The target was a bacterial DUF2147 domain-containing protein: MHFLIPAFLALALGVTTLTGGAAAASIEGSWAGGGTVRLKDGGVEKVRCRVKYEPGTGKTFVLYANCAHSNGTFQQSGRVVQRSSSQYTGRLYSEQYSVSGDVSIKVSGSRQTVTAVSPKGSATLTLRKQ

The starting antibody Fv, with heavy (H:) and light (L:) chains each numbered sequentially, was: VH: EVQLVQSGAEVKKPGESLKISCKGSGYSFTFDYMGWVRQMPGKGLEWMGIIHIYFSSTRYSPSFQGQVTISADKSITTAYLQWSSLKASDTAMYYCARGIVLENTIQYDLWGQGTLVTVSS VL: DIVMTQTPLSSPVTLGQPASISCRSSQSVLRGGIVNNLSWLQQRPGQPPRLLIYEASNRASGVPDRFSGSGAGTDFTLKISRVEAEDVGVYYCMQTVQHPSTFGGGTKVEIK

Backbone model:
Amino acid sequence: MHFLIPAFLALALGVTTLTGGAAAASIEGSWAGGGTVRLKDGGVEKVRCRVKYEPGTGKTFVLYANCAHSNGTFQQSGRVVQRSSSQYTGRLYSEQYSVSGDVSIKVSGSRQTVTAVSPKGSATLTLRKQ
Amino acid sequence: EVQLVQSGAEVKKPGESLKISCKGSGYSFTFDYMGWVRQMPGKGLEWMGIIHIYFSSTRYSPSFQGQVTISADKSITTAYLQWSSLKASDTAMYYCARGIVLENTIQYDLWGQGTLVTVSS
Amino acid sequence: DIVMTQTPLSSPVTLGQPASISCRSSQSVLRGGIVNNLSWLQQRPGQPPRLLIYEASNRASGVPDRFSGSGAGTDFTLKISRVEAEDVGVYYCMQTVQHPSTFGGGTKVEIK
């Protein structure tokens, strides 16, 4: 057996974690995933979204979402404020449905859970960092 | 400071093309909407349409659908209103207005100074 | 489309006296059950429009407190408690609850 060689294999496993401190709970960047929307009239729909977060001032982030359901696509925009290392809250607006809602986000590593509530219903999504 | 600055007055002939501009500064241009409003001489205000800058998604009043093009270039924080072929009836003042989302709908809280377009032979 | 109807068309007013402008929408402008998405704009002679009132009753930044808005649903009022010379111009109501956004026909306030 002639593989005395895997010194570079140890190097390949040398994952350099960036020192952004495990505090990289920042949601900045692109995320994708899906979930369900529960309408006030009792309807339930599946939804999939691609979401982009960009830094605003202070602890504020702006967000842009492209979403799809069985009958088409829609767009949302909003602002969230970082409340803790893992939690964000804010508001979203959907022009197509003429609805604003409160949003709560919990980030865990490369995953986030989004809960949104409006007069027209509620939604829960799970997104993954892209 | 937060402002919208429009391109200068235009004197054109029927059949010519035109693109007028509205430059936003002092705010998050990409997040907000930009609307366009026409005011014909001695007349009231008419909503022409709106663009969401980030999505480049546009909606037009039925009266203006197919008559004009609304666009934006977010890299230079500028929105545009464009005609491929002007008519004498396009003679008017044109305003851009920033749309911000408050509770449930867009509010036009900031207006440009206007661009006078005169179309005559 | 939501039709916005303003009255009066013209409101000549003595300096220091009140003015009242009515706006009626053909459909409710109440969105989400809580917000009346009705704006009032002022256009002074030779100037661009200026936001005065948003959400039916909130004064925009820098707007004097002699301006007040009221109403709900389909019926709205703009009041100027004491008209000043600088208040001359045309006032528009505007709905932003659905597209196309629409304006009232305008009310000209002038000093008599």
């Amino acid at each position: 057996m002639h593989f005395l060689i895997p010194a570079f294999l140890a190097l390949a496993l040398g994952v350099t974690t960036l020192t952004g401190g495990a505090a990289a709970a920042s949601i900045e960047g692109s995320w994708a995933g899906g979930g369900t929307v529960r309408l006030k009239d009792g309807g339930v729909e599946k939804v999939r979204c691609r979401v982009k977060y960009e830094p605003g001032t202070g602890k504020t982030f702006v967000l842009y979402a492209n979403c799809a359901h069985s009958n088409g696509t829609f767009q949302q925009s909003g602002r969230v404020v970082q409340r803790s290392s893992s939690q964000y809250t804010g508001r979203l607006y959907s022009e197509q449905y003429s609805v604003s809602g409160d949003v709560s986000i919990k980030v865990s590593g490369s995953r986030q859970t989004v809960t949104a509530v409006s007069p027209k219903g509620s939604a829960t999504l799970t997104l993954r960092k892209q | 400071e937060v402002q919208l600055v429009q391109s200068g007055a235009e004197v054109k002939k029927p059949g010519e093309s035109l693109k007028i501009s509205c430059k936003g500064s002092g705010y998050s241009f990409t997040f907000d909407y930009m609307g366009w409003v026409r005011q014909m001489p001695g007349k009231g205000l008419e909503w022409m349409g709106i663009i969401h800058i980030y999505f480049s998604s546009t909606r037009y009043s039925p009266s203006f659908q197919g008559q004009v093009t609304i666009s934006a270039d977010k890299s230079i924080t500028t929105a545009y209103l464009q005609w491929s072929s002007l008519k004498a009836s396009d003679t008017a003042m044109y305003y851009c207005a920033r749309g911000i989302v408050l509770e449930n709908t867009i509010q036009y809280d900031l207006w440009g100074q206007g661009t006078l377009v005169t179309v005559s032979s | 489309d939501i039709v916005m109807t303003q009255t009066p068309l013209s409101s000549p007013v003595t300096l220091g006296q009140p003015a009242s402008i009515s706006c009626r929408s053909s459909q409710s402008v109440l969105r989400g059950g809580i917000v009346n998405n009705l704006s009032w704009l002022q256009q002074r002679p030779g100037q661009p429009p200026r936001l005065l009132i948003y959400e039916a009753s909130n004064r925009a930044s820098g707007v004097p407190d002699r301006f007040s808005g009221s109403g709900a649903g389909t019926d709205f009022t703009l009041k100027i408690s004491r008209v000043e010379a600088e208040d001359v111009g045309v006032y528009y109501c505007m709905q932003t609850v659905q597209h196309p956004s629409t304006f009232g026909g305008g009310t000209k306030v002038e000093i008599k």

All structures and effects on binding were computed, not measured.

The first design carried L:R31S, at a CDR-L1 arginine that only grazed target Ser98. The change was predicted to improve binding, and this design became the parent. L:Ser31 hydrogen-bonded to the backbone of target Ser98, suggesting that a short polar side chain fitted this strand better.

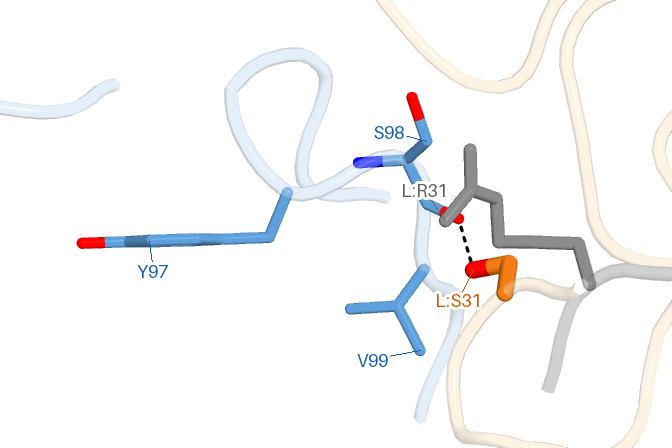
L:R31S beside target Tyr97, Ser98 and Val99, with the old side chain gray, the new one orange and target residues blue. Throughout, dashed lines are the polar contacts of just the one model drawn; the discussion ignores those that don't recur across predictions.

H:F31A removed a CDR-H1 ring that lay against target Val62, Tyr64, Ser77, Gly78 and Arg79. Predicted binding was essentially unchanged, and the parent stayed. Alanine reached only target Val62, and H:Tyr33 lost target Tyr93, but new contacts elsewhere with target Arg91 and Val99 may have compensated.

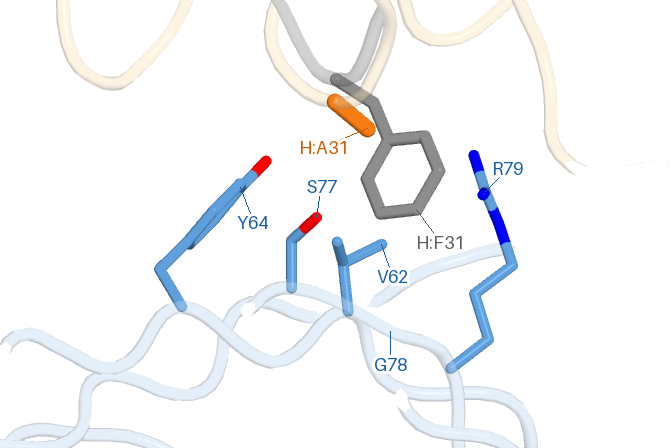
H:F31A with target Val62, Tyr64 and Arg79.

H:F31A/F55L paired that change with one in CDR-H2, where H:Phe55 covered target Tyr64, Ala65, Asn66, Gln75 and Gln76. The pair was predicted to be very damaging, and no reliable pose emerged. Since H:F31A alone was tolerated, losing the second ring was probably responsible, at least in this combination.

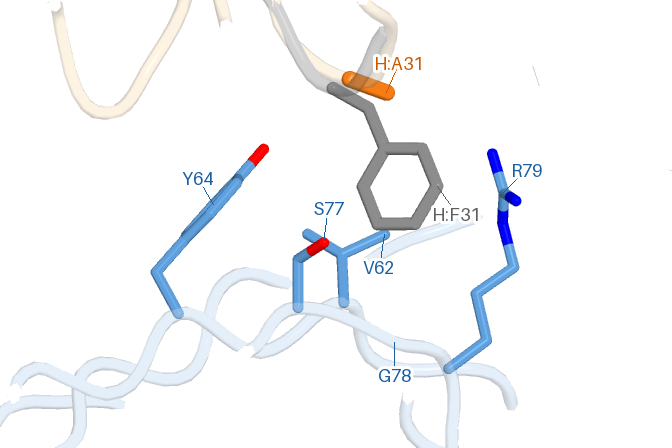
H:F31A laid onto the parent's pose near target Val62, Tyr64 and Arg79.

In CDR-H3, H:V101T replaced a valine resting on target Tyr93. Predicted binding was far weaker. Threonine kept that contact, while L:Ile34 lost target Pro119. The two side chains are similar in shape, so the cost may have come from placing a hydroxyl in a nonpolar contact.

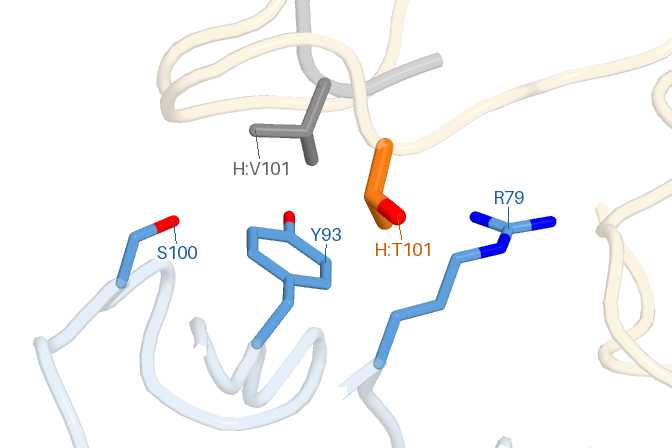
H:V101T among target Arg79, Tyr93 and Ser100.

H:T30I/F55H altered a CDR-H1 threonine that brushed target Tyr64, along with the broadly packed H:Phe55. It was predicted to impair binding severely. The complex could not be modelled with confidence, leaving no contacts to explain the loss.

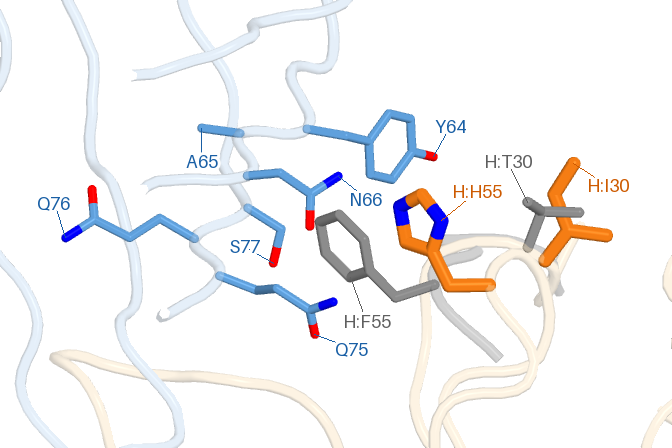
H:T30I/F55H laid onto the parent's pose by target Tyr64, Asn66 and Gln75.

H:T30L/F55Y put leucine and tyrosine at the same two positions beside target Tyr64. Predicted binding was much weaker, with an uncertain pose. The added hydroxyl may have fitted poorly, but its effect could not be separated from the leucine's.

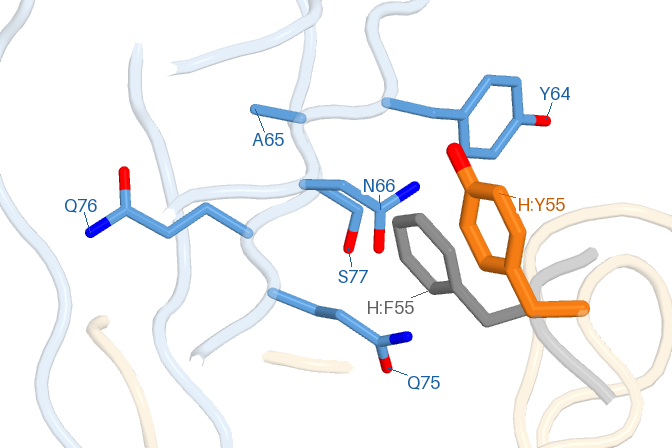
H:F55Y laid onto the parent's pose by target Tyr64, Asn66 and Gln75.

H:Y54F took the hydroxyl off a CDR-H2 tyrosine that leaned on target Tyr64. This was predicted to be very harmful and gave no dependable pose. The hydroxyl appeared to matter, although the packing contact did not explain why.

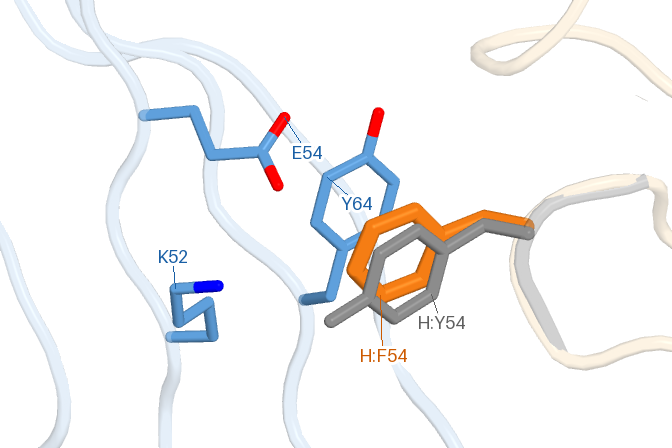
H:Y54F laid onto the parent's pose near target Lys52, Glu54 and Tyr64.

H:T30L/D32E changed two CDR-H1 residues, the threonine at the edge of target Tyr64 and an aspartate with no lasting target contact. Together they were predicted to impair binding greatly. Without a trustworthy pose, the cause remained unclear.

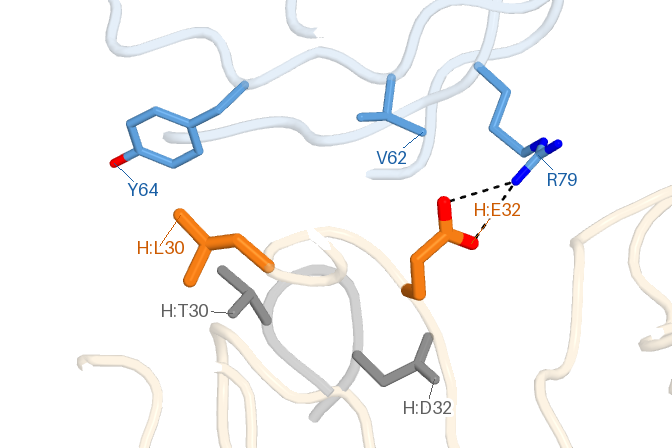
H:T30L/D32E with target Val62, Tyr64 and Arg79.

H:F31R/H52N replaced two rings touching target Tyr64, one each in CDR-H1 and CDR-H2. Predicted binding was far weaker, and the pose shifted. H:Arg31 formed a salt bridge with target Glu54, and H:Asn52 hydrogen-bonded to target Ser77 and Glu95. The new polar contacts apparently did not make up for losses that included packing on target Gln76 and Pro119.

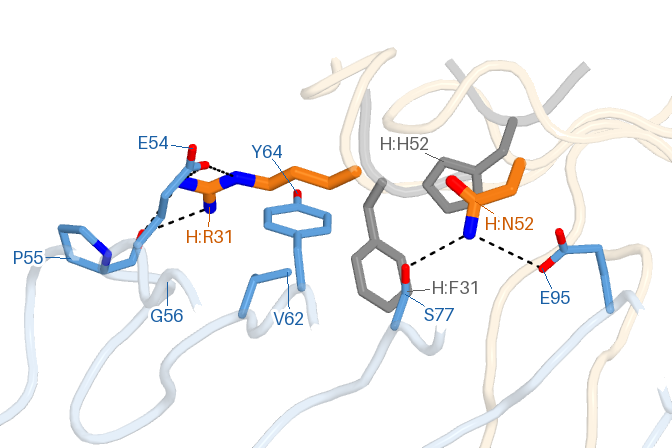
H:F31R/H52N with target Glu54, Tyr64, Ser77 and Glu95.

H:S28K/I106L changed a CDR-H1 serine that scarcely reached target Arg79 and a CDR-H3 isoleucine lying on target Tyr93. The design was predicted to be advantageous and became the parent. H:Lys28 packed against target Val62, plausibly thanks to its longer side chain, while H:Leu106 stayed on target Tyr93. Either change could have supplied the gain.

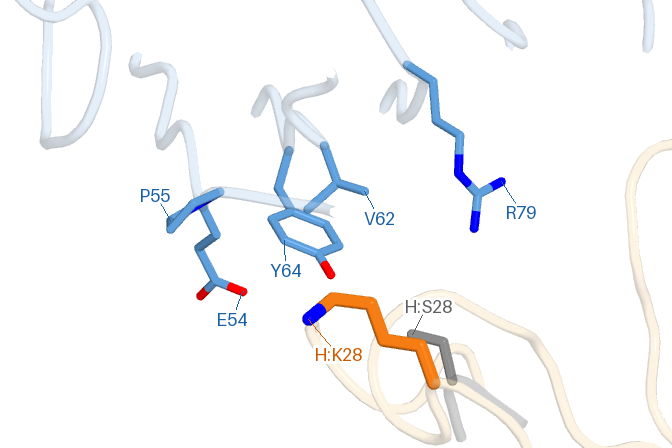
H:S28K near target Glu54, Val62 and Arg79.

L:S101Y enlarged a CDR-L3 residue that had no consistent target contact. It was predicted to be harmless but no better, so the parent was kept. The tyrosine hydrogen-bonded to target Glu95, a gain perhaps cancelled by contacts lost elsewhere with target Ser100 and Pro119.

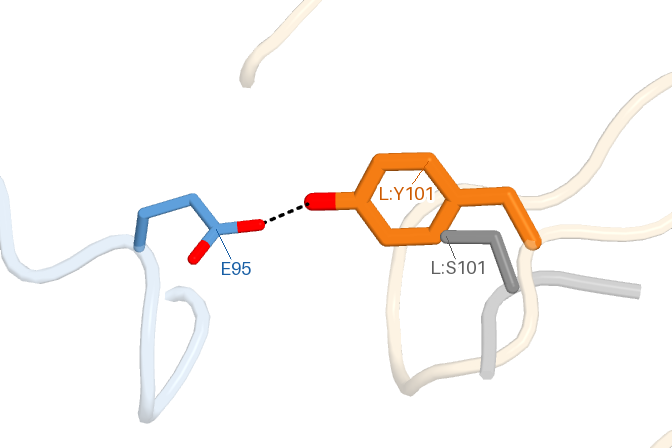
L:S101Y beside target Glu95.

H:F31A/N104R removed the ring over target Val62 and Tyr64 and replaced a CDR-H3 asparagine hydrogen-bonded to target Arg91 and Ser100. Predicted binding was stronger, making this the parent. H:Arg104 kept the backbone pairing with target Ser100 and formed a salt bridge with target Asp102, despite the like charge of target Arg91 nearby. H:Ala31 touched only target Val62, while H:Asp32 gained a salt bridge with target Arg79 and H:His52 a hydrogen bond to target Ser77. The neutral result for H:F31A in an earlier parent pointed toward the arginine, though it was never tried alone.

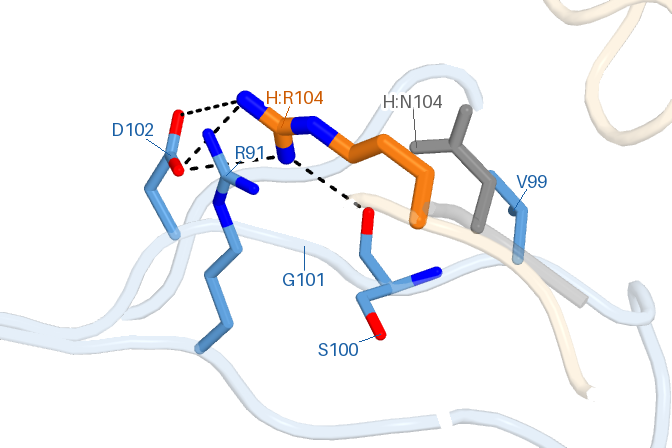
H:N104R with target Arg91, Ser100 and Asp102.

H:A31R/L:V97L changed the alanine on target Val62 and a CDR-L3 valine whose backbone bonded to target Ser98. This design was predicted to impair binding. L:Leu97 kept the bond and H:Arg31 reached the backbone of target Pro55, but H:Lys28 lost target Val62 and its salt bridge with target Glu54. The two positive side chains may have competed for one patch.

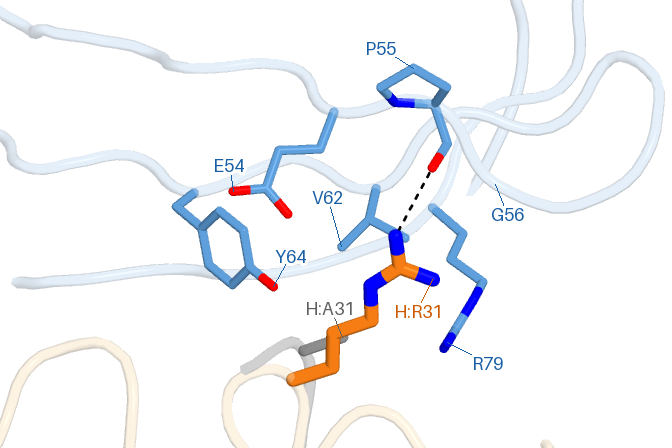
H:A31R near target Glu54, Pro55 and Val62.

H:S57R/L106I replaced a CDR-H2 serine hydrogen-bonded to target Gln75 and restored isoleucine against target Tyr93. Predicted binding was weaker. H:Arg57 kept the hydrogen bond and added a salt bridge with target Glu95, and H:Ile106 still met target Tyr93. However, H:Arg104 lost its hold on target Ser100, which may have outweighed the new charge pair.

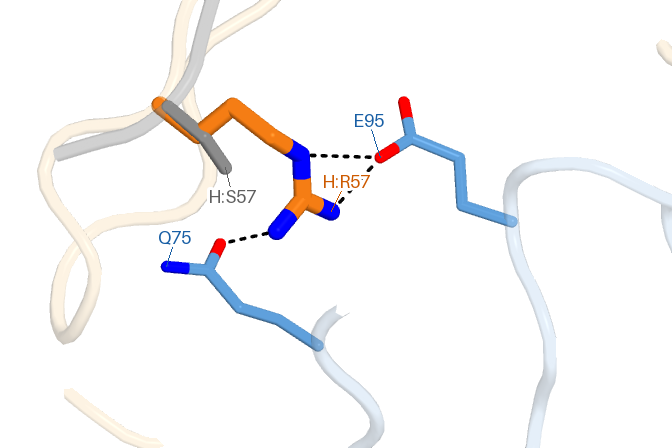
H:S57R with target Gln75 and Glu95.

H:F55S/L:I34Y exchanged the ring spanning target Tyr64 and Gln75, and a CDR-L1 isoleucine on target Pro119. The combination was predicted to be highly damaging. L:Tyr34 touched both target Val99 and Pro119, but H:Ser55 made no stable contact. The vacated aromatic site was a plausible cause, although neither change was isolated.

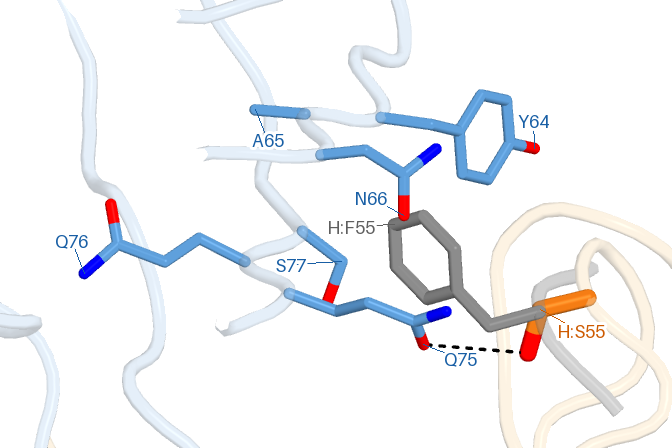
H:F55S by target Tyr64, Asn66 and Gln75.

H:F55L/L:G32E changed the same ring and a CDR-L1 glycine that skimmed target Tyr97, Val99, Pro119 and Lys120. Predicted binding was far weaker. L:Glu32 gained packing and a salt bridge with target Lys120, whereas H:Leu55 retained only target Gln75 and H:Arg104 lost its backbone pairing. Those losses probably outweighed the gains.

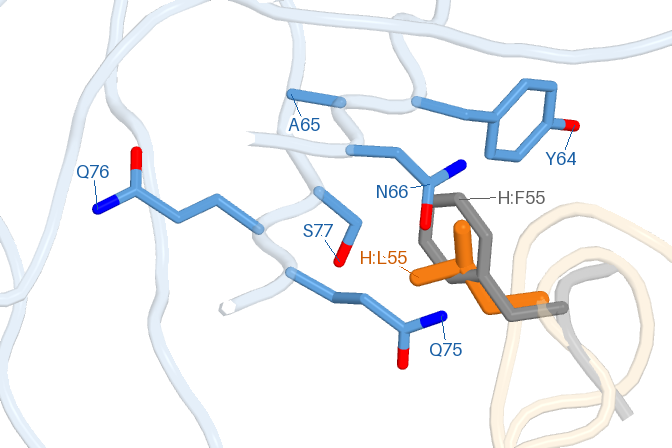
H:F55L, with the parent laid onto the new pose, by target Tyr64, Asn66 and Gln75.

H:D32N/L:G32D neutralized the aspartate paired with target Arg79 and put a charge at the glycine near target Val99 and Pro119. The changes were predicted to be harmful. L:Asp32 packed against both of those neighbors, but H:Asn32 had no steady partner and H:Arg104 lost its backbone pairing with target Ser100. Either loss could have contributed.

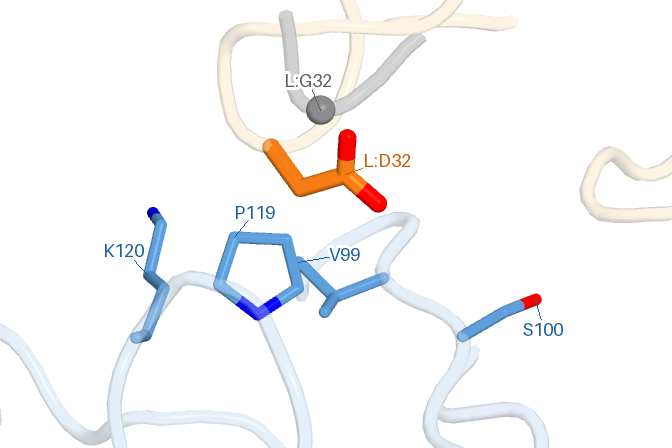
L:G32D near target Val99, Pro119 and Lys120.

The best design overall carried H:S28K/F31A/N104R/I106L and L:R31S, with a confidently modelled interface and far stronger predicted binding than the start: VH: EVQLVQSGAEVKKPGESLKISCKGSGYKFTADYMGWVRQMPGKGLEWMGIIHIYFSSTRYSPSFQGQVTISADKSITTAYLQWSSLKASDTAMYYCARGIVLERTLQYDLWGQGTLVTVSS VL: DIVMTQTPLSSPVTLGQPASISCRSSQSVLSGGIVNNLSWLQQRPGQPPRLLIYEASNRASGVPDRFSGSGAGTDFTLKISRVEAEDVGVYYCMQTVQHPSTFGGGTKVEIK

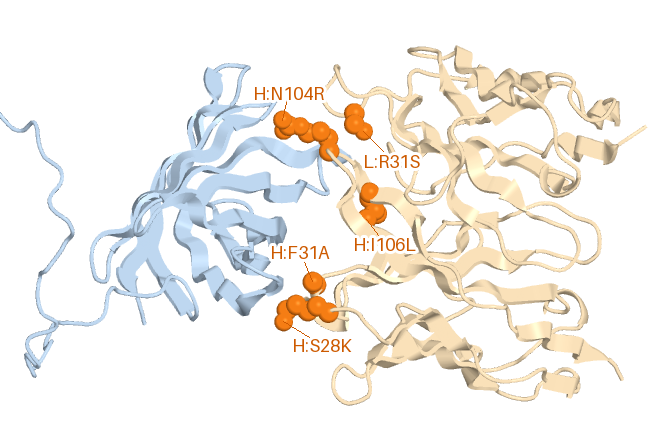
The final complex, with the target pale blue, the binder pale orange and side chains that differ from the start as orange spheres.

The predictions favored an aromatic CDR-H2, with H:His52, H:Tyr54 and H:Phe55 around target Tyr64, and nonpolar H:Val101 and H:Leu106 on target Tyr93. Around this packing, the best design matched charges, pairing H:Lys28 with target Glu54, H:Asp32 with target Arg79 and H:Arg104 with target Asp102. Hydrogen bonds to the target's backbone also appeared useful, from a small L:Ser31 to target Ser98 and from H:Arg104 to target Ser100. Alanine was enough at H:31.

The predictions disfavored removing the H:Tyr54 hydroxyl or adding one at H:101. Every design that replaced H:Phe55 or H:Thr30, or put arginine at H:31, also had weaker predicted binding, though each carried a second change. Extra salt bridges brought no predicted benefit in designs that gave up the H:Phe55 packing or the backbone pairing with target Ser100.